Biochemist: The target is the YlxR domain-containing protein from Mycoplasmopsis pulmonis: MTLMIQSDNSKTLTRKCIVTGKIYSVSQLLRFYKFNDKVELQLGSSNKKIGRGAYVLFEKEKIDYLFQKRLLNRSFKKNISNHEYDYLKEQVEAIWQKKEIKD

The starting binder is a nanobody, numbered sequentially along its chain: QVQLVESGGGSVQAGGSLRLSCAASGKTYGIFLVGWFRQAPGKEREGVAALLFIGGGTYYADSVKGRFTVSLDNAKNTVYLQMNSLKPEDTALYYCAALALSTTTSGRVKVEYYWGQGTQVTVSA

Here is the predicted structure of the unmutated complex.
Amino acid sequence: MTLMIQSDNSKTLTRKCIVTGKIYSVSQLLRFYKFNDKVELQLGSSNKKIGRGAYVLFEKEKIDYLFQKRLLNRSFKKNISNHEYDYLKEQVEAIWQKKEIKD
Amino acid sequence: QVQLVESGGGSVQAGGSLRLSCAASGKTYGIFLVGWFRQAPGKEREGVAALLFIGGGTYYADSVKGRFTVSLDNAKNTVYLQMNSLKPEDTALYYCAALALSTTTSGRVKVEYYWGQGTQVTVSA
């Protein structure tokens, strides 16, 4: 999978956060998507964005609210299991804990 | 596996500029952060700048704020470090590093580090 982050040099793509209802640059947002009936966190970059995305502002309180209220269920019309949510939460927490440069 | 290759190092006089490149290849799907580090002879390696792919955050060491800028060119799959107003104390071997998520065989989340080989920057008075 080749790293690709941006699609347009002249304009930043924006999306609505499902927690706040406000619009942000996609660079500020986590993207979740559904593929083969599994909800996944988009990592790195890809030429191809799979399916429709659900976007969440990358802030501690917004992330906590997402998982507490299980907002991805409505976004993807799926009763997402506790195991699936736990895995997604583990991924997001790992990124959150490493978001600053350190040795 | 992820391979990182730095380029753009060289020798300049104080006040000059250089742009370093960090090209990523291989299984780059899981990368979420790329950072720049440097190590001068006889000193410990230090963090210089970083770009978080998710959330868009950037980080700069106090010693380089306002002079260095990290950026991404997604068309080239490359992270850049623009270094302006260079000083002799910026002389060092500069490395890029990437943090990536992977999944263990037991299904747990793991953070992996990848390092480039480095590119030398020398700033003369």

Structural biologist: None of these binders has been made or tested, so all structures and binding effects are predictions.

Biochemist: Does Y to G at position 29, in CDR1, sacrifice binding strength?

Structural biologist: No, predicted strength is preserved. This residue hydrogen-bonds to target G44 backbone to backbone, which glycine does too, so the ring seems dispensable. Binder T103 loses its packing against target Y87, and we keep the starting design.

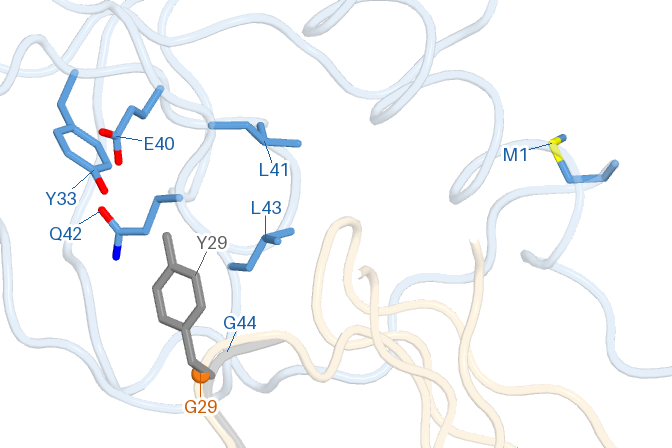
Y to G at position 29 near target L43 and G44, with the old side chain gray, the new one orange and target residues blue. In every panel, a dashed line is a polar contact in that particular model; some don't hold up in repeat predictions, and the text doesn't count them.

Biochemist: Good or bad for binding: F to Q at position 53, in CDR2?

Structural biologist: Neither, by prediction. Phenylalanine only grazes target S27 and G44, and glutamine only grazes G44 and S45, so there is probably little to lose. The phenylalanine stays.

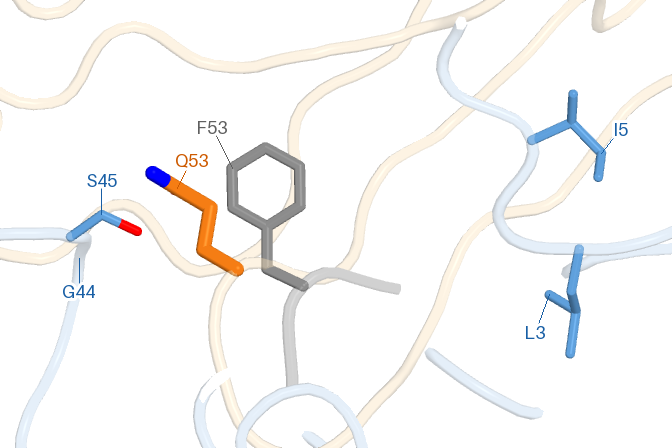
F to Q at position 53, with target L3, I5, G44 and S45.

Biochemist: Does G to K at position 55, also in CDR2, improve binding, or is it a liability?

Structural biologist: It's a severe predicted liability. The glycine makes a backbone hydrogen bond with target S27, whereas the lysine variant cannot be placed reliably on the target. Such a close backbone approach may leave little room for a side chain.

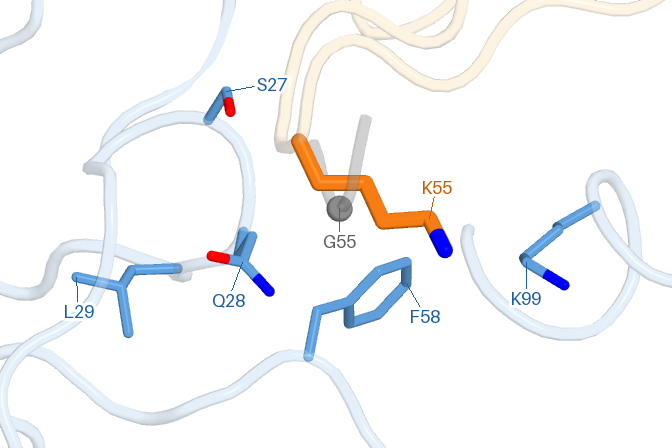
G to K at position 55, with target S27, Q28, L29 and F58.

Biochemist: After L to Q at position 99, in CDR3, does the binder hold the target more or less avidly?

Structural biologist: Less avidly, the predictions say. Leucine rests against target K98; glutamine keeps that contact and adds a hydrogen bond. But the binder shifts: its L33 moves from target K99 to K98, and its F37 leaves target I101. The new bond apparently cannot make up for the disturbed packing.

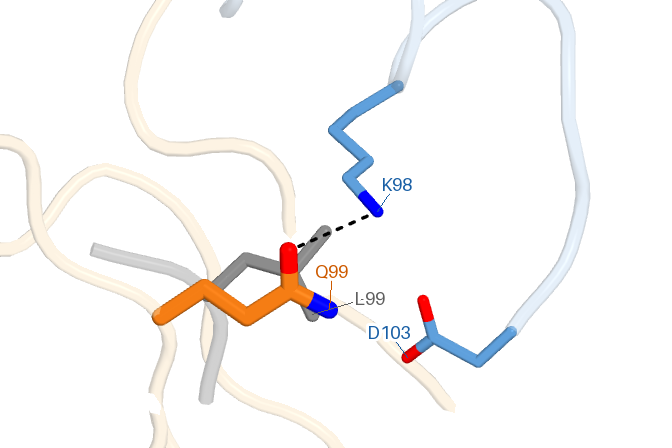
L to Q at position 99, with target K98 and D103.

Biochemist: Is I to V at position 54, in CDR2, an improvement over the best design so far?

Structural biologist: Yes, a predicted improvement, and we carry it forward. Isoleucine touches target L30 and F58, while valine keeps L30 and trades F58 for L43 and I95. Binder L72 also gains contact with target S45, though binder T103 stops packing against target Y87. Being one carbon smaller may let valine settle better into this hydrophobic patch.

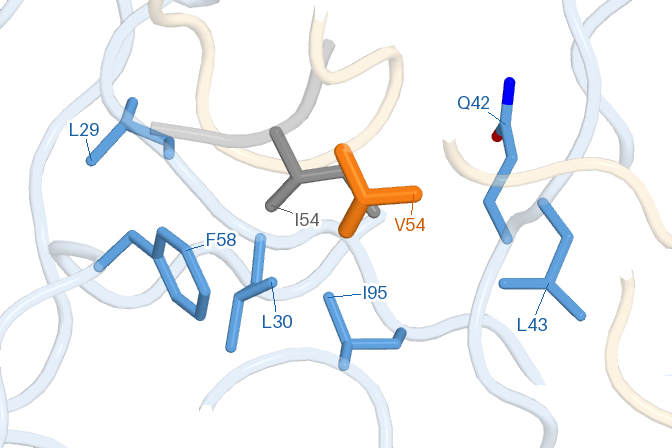
I to V at position 54, with target L30, L43, F58 and I95.

Biochemist: Would G to R at position 107, in CDR3, be worth keeping for binding purposes?

Structural biologist: Not especially; predicted binding barely changes. Either residue merely brushes target Y87. The neighboring binder R108 loses its salt bridge with target E90 at no evident cost, but we keep the glycine.

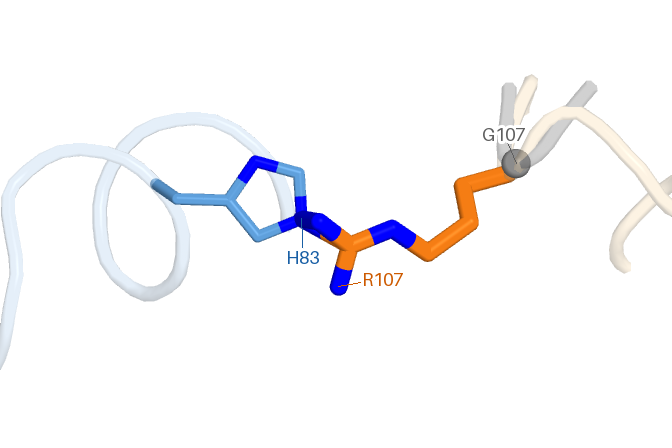
G to R at position 107, with target H83.

Biochemist: Does L to M at position 52, in CDR2, cost any binding strength?

Structural biologist: No, computed strength holds. Leucine sits against target F58 and K99, while methionine only skims those and I95. The binder shifts, and its L33, A50 and V54 lose contact with target K99, I101 and L30, respectively. The contacts don't explain why this is tolerated. Leucine stays.

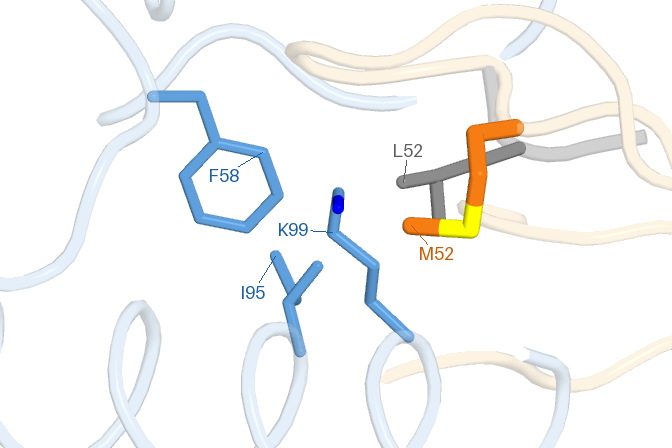
L to M at position 52, with target F58, I95 and K99.

Biochemist: Is L to D at position 33, in CDR1, good or bad for binding?

Structural biologist: Very bad, by prediction. Leucine lies against target K99, and with aspartate no trustworthy complex emerges. An acid might seem a natural partner for lysine, but most of a lysine side chain is hydrocarbon, and that is probably what the leucine uses.

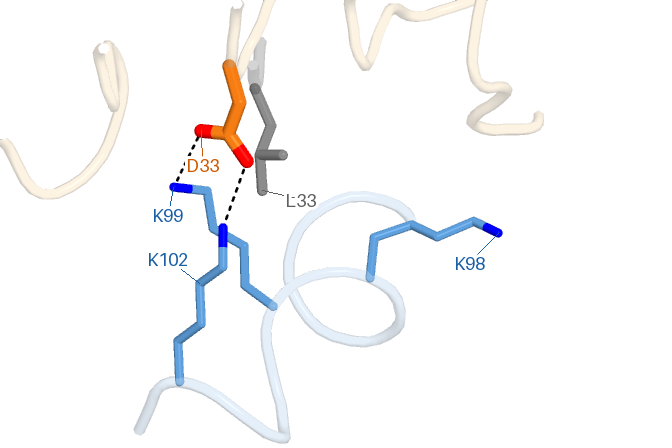
L to D at position 33, with target K98, K99 and K102.

Biochemist: Does L to P at position 99 help binding, or is it a liability?

Structural biologist: It's a major predicted liability. Leucine's contact with target K98 gives way to a complex too uncertain to interpret. Like glutamine, proline removes the long nonpolar side chain; it also lacks a backbone NH and may distort the base of CDR3.

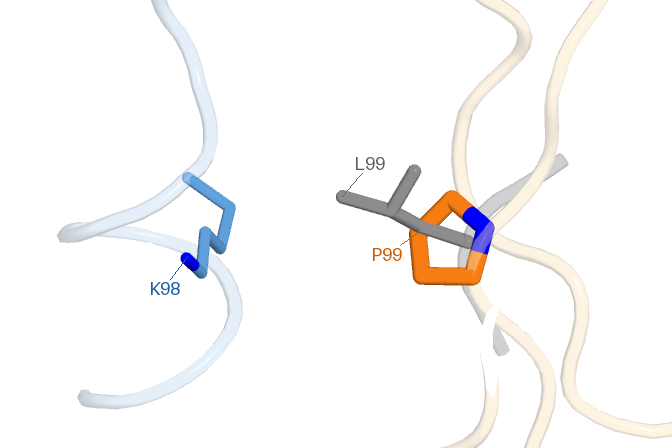
L to P at position 99, laid onto the earlier design's pose, with target K98.

Biochemist: After G to N at position 30, in CDR1, is binding more or less avid?

Structural biologist: More avid, in the prediction, so this joins V54 in the best design so far. Glycine hardly reaches target L43, whereas asparagine presses against it, plausibly filling a gap. Binder N74 takes over from N77 in hydrogen-bonding to target S45, while binder V54 and L72 lose contact with target L30 and S45, respectively.

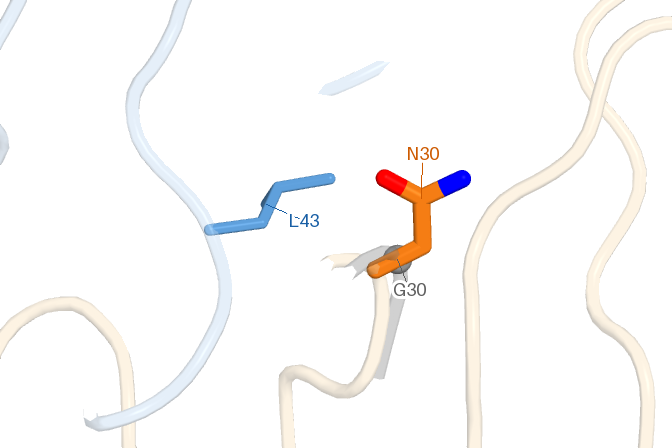
G to N at position 30, with target L43.

Biochemist: Does V to L at position 54 improve on the best design so far?

Structural biologist: No, predicted binding declines. Valine now nestles against target L43 and I95; leucine keeps L43 and reaches L30 but gives up I95. Binder G55 gains a backbone hydrogen bond with target L29, which isn't enough. As with isoleucine, the extra carbon seems to fit less well.

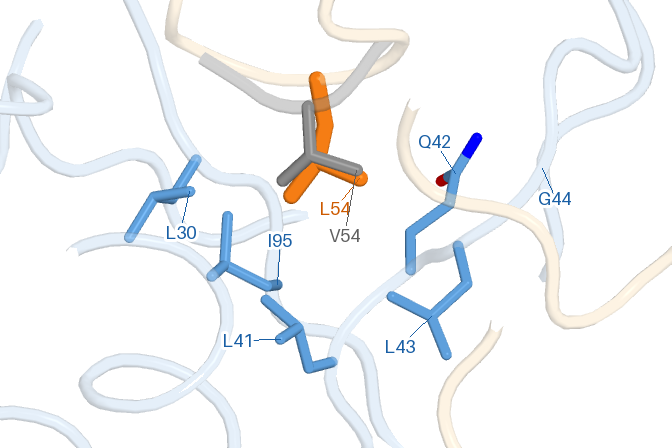
V to L at position 54, with target L30, L43 and I95.

Biochemist: Would V to F at position 54 be worth adopting?

Structural biologist: No, predicted binding falls sharply. The ring spreads over target L30, Q42, L43 and G44 but loses valine's contact with I95. Binder L33 also leaves target I101, and binder N74 loses its hydrogen bond to the backbone of target S45. The added bulk probably pushes the surrounding interface out of place.

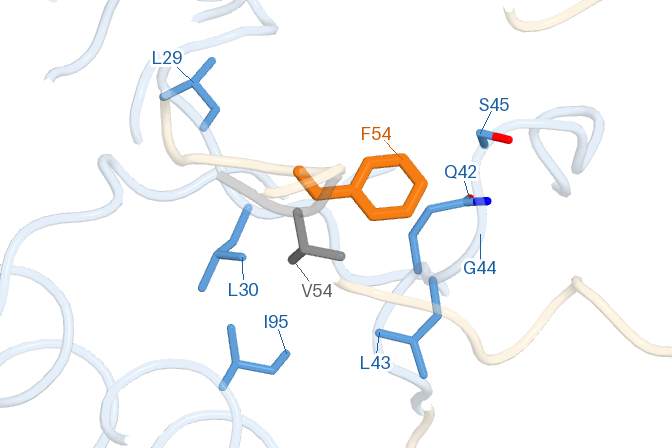
V to F at position 54, with target L30, Q42, L43, G44 and I95.

Biochemist: Does G to N at position 107 sacrifice binding strength?

Structural biologist: No, modelled strength is preserved. Asparagine, like glycine and arginine, makes only glancing contact with target Y87, which suggests a position at the rim of the interface. We keep the glycine.

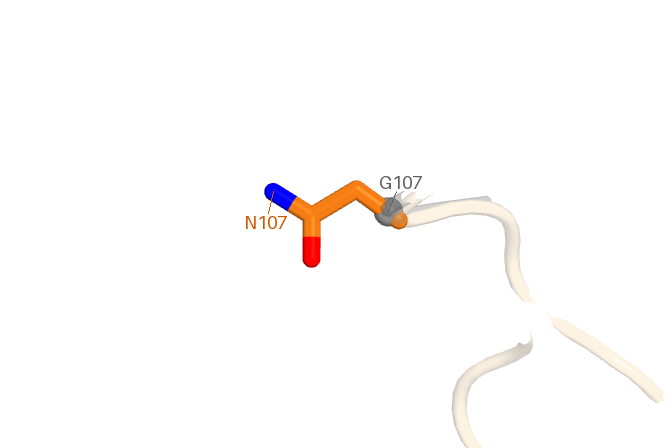
G to N at position 107, with no target residue close enough to be drawn.

Biochemist: Good or bad for binding: G to I at position 55?

Structural biologist: Bad, in the prediction. Glycine at this point lightly touches target S27 through L30, and F58. Isoleucine makes fuller contact with all of these but S27, and binder V54 regains target L30. However, binder G56 loses its backbone hydrogen bond with target S27. Together with the lysine result, this suggests the turn works best without a side chain here.

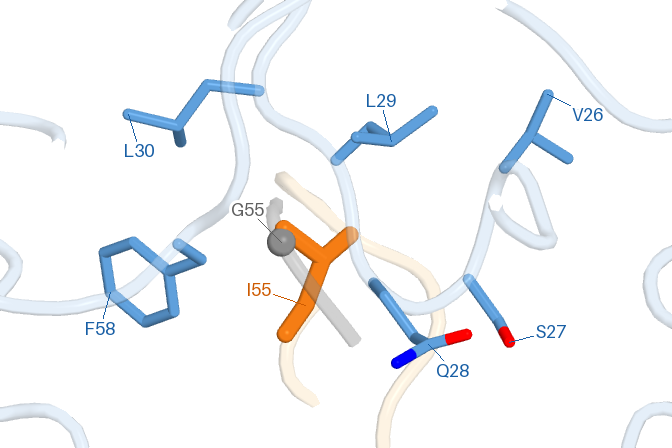
G to I at position 55, with target S27, Q28, L29, L30 and F58.

Biochemist: Is T to H at position 28, in CDR1, an asset or a liability?

Structural biologist: A predicted liability. Threonine brushes target G44, while histidine brushes target T2 and the binder shifts. Binder F53 and Y59 gain contact with target M4 and K99, respectively, but binder Y29 loses its backbone bond with target G44, and binder L33 leaves target K99 and I101. The harm seems to come from that displacement.

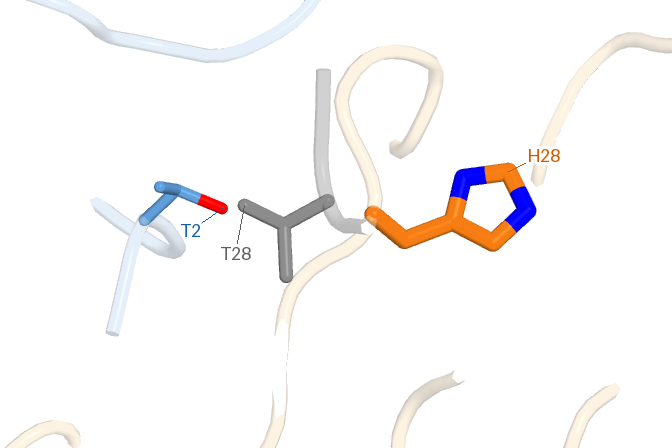
T to H at position 28, with target T2.

Biochemist: After F to N at position 32, in CDR1, does the binder hold on more or less avidly?

Structural biologist: Far less avidly, the predictions indicate. The ring lies against target I95 and K98, and without it no dependable binding arrangement appears. A small polar amide presumably cannot cover that hydrophobic stretch of helix.

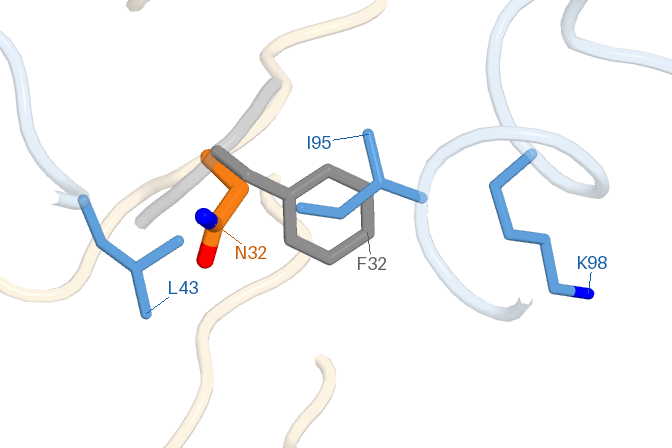
F to N at position 32, laid onto the earlier design's pose, with target L43, I95 and K98.

Biochemist: Which design is best overall?

Structural biologist: The one with I to V at position 54 and G to N at position 30. Its interface is modelled with confidence, and it is predicted to bind far better than the start: QVQLVESGGGSVQAGGSLRLSCAASGKTYNIFLVGWFRQAPGKEREGVAALLFVGGGTYYADSVKGRFTVSLDNAKNTVYLQMNSLKPEDTALYYCAALALSTTTSGRVKVEYYWGQGTQVTVSA

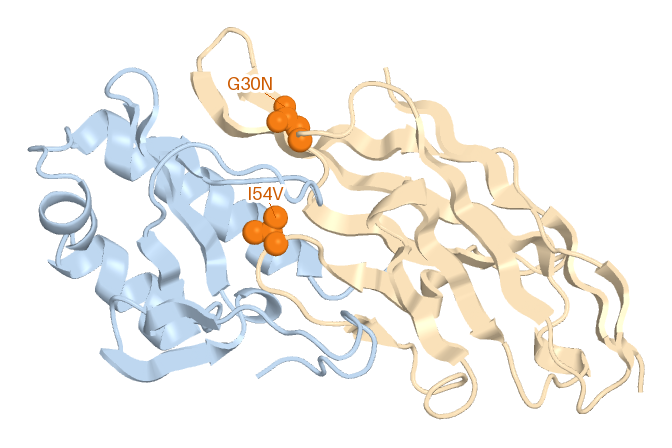
The whole final complex, with the target pale blue, the binder pale orange and the side chains that differ from the start as orange spheres.

Biochemist: So what does this target want from a binder?

Structural biologist: The predictions favor well-fitted nonpolar contacts: binder F32 against target I95 and K98, L33 against target K99 and I101, and L99 against target K98. Binder position 54 does best with a compact valine beside target L43 and I95, and position 30 prefers asparagine to glycine for reaching target L43.

Backbone hydrogen bonds appear to hold the loops in place, from binder Y29 and I31 to target G44 and from binder G56 to target S27, with T28 and G55 favored alongside. Binder L101, T103 and V109 line the target helix from Y87 to I95, though no step varies them. Binder positions 29, 52, 53 and 107 tolerate the changes tried.

The predictions argue against polar replacements at binder positions 32, 33 and 99, proline at 99, histidine at 28, and extra bulk at 54 or 55. An added contact or hydrogen bond is unlikely to pay if it unseats the ones around it.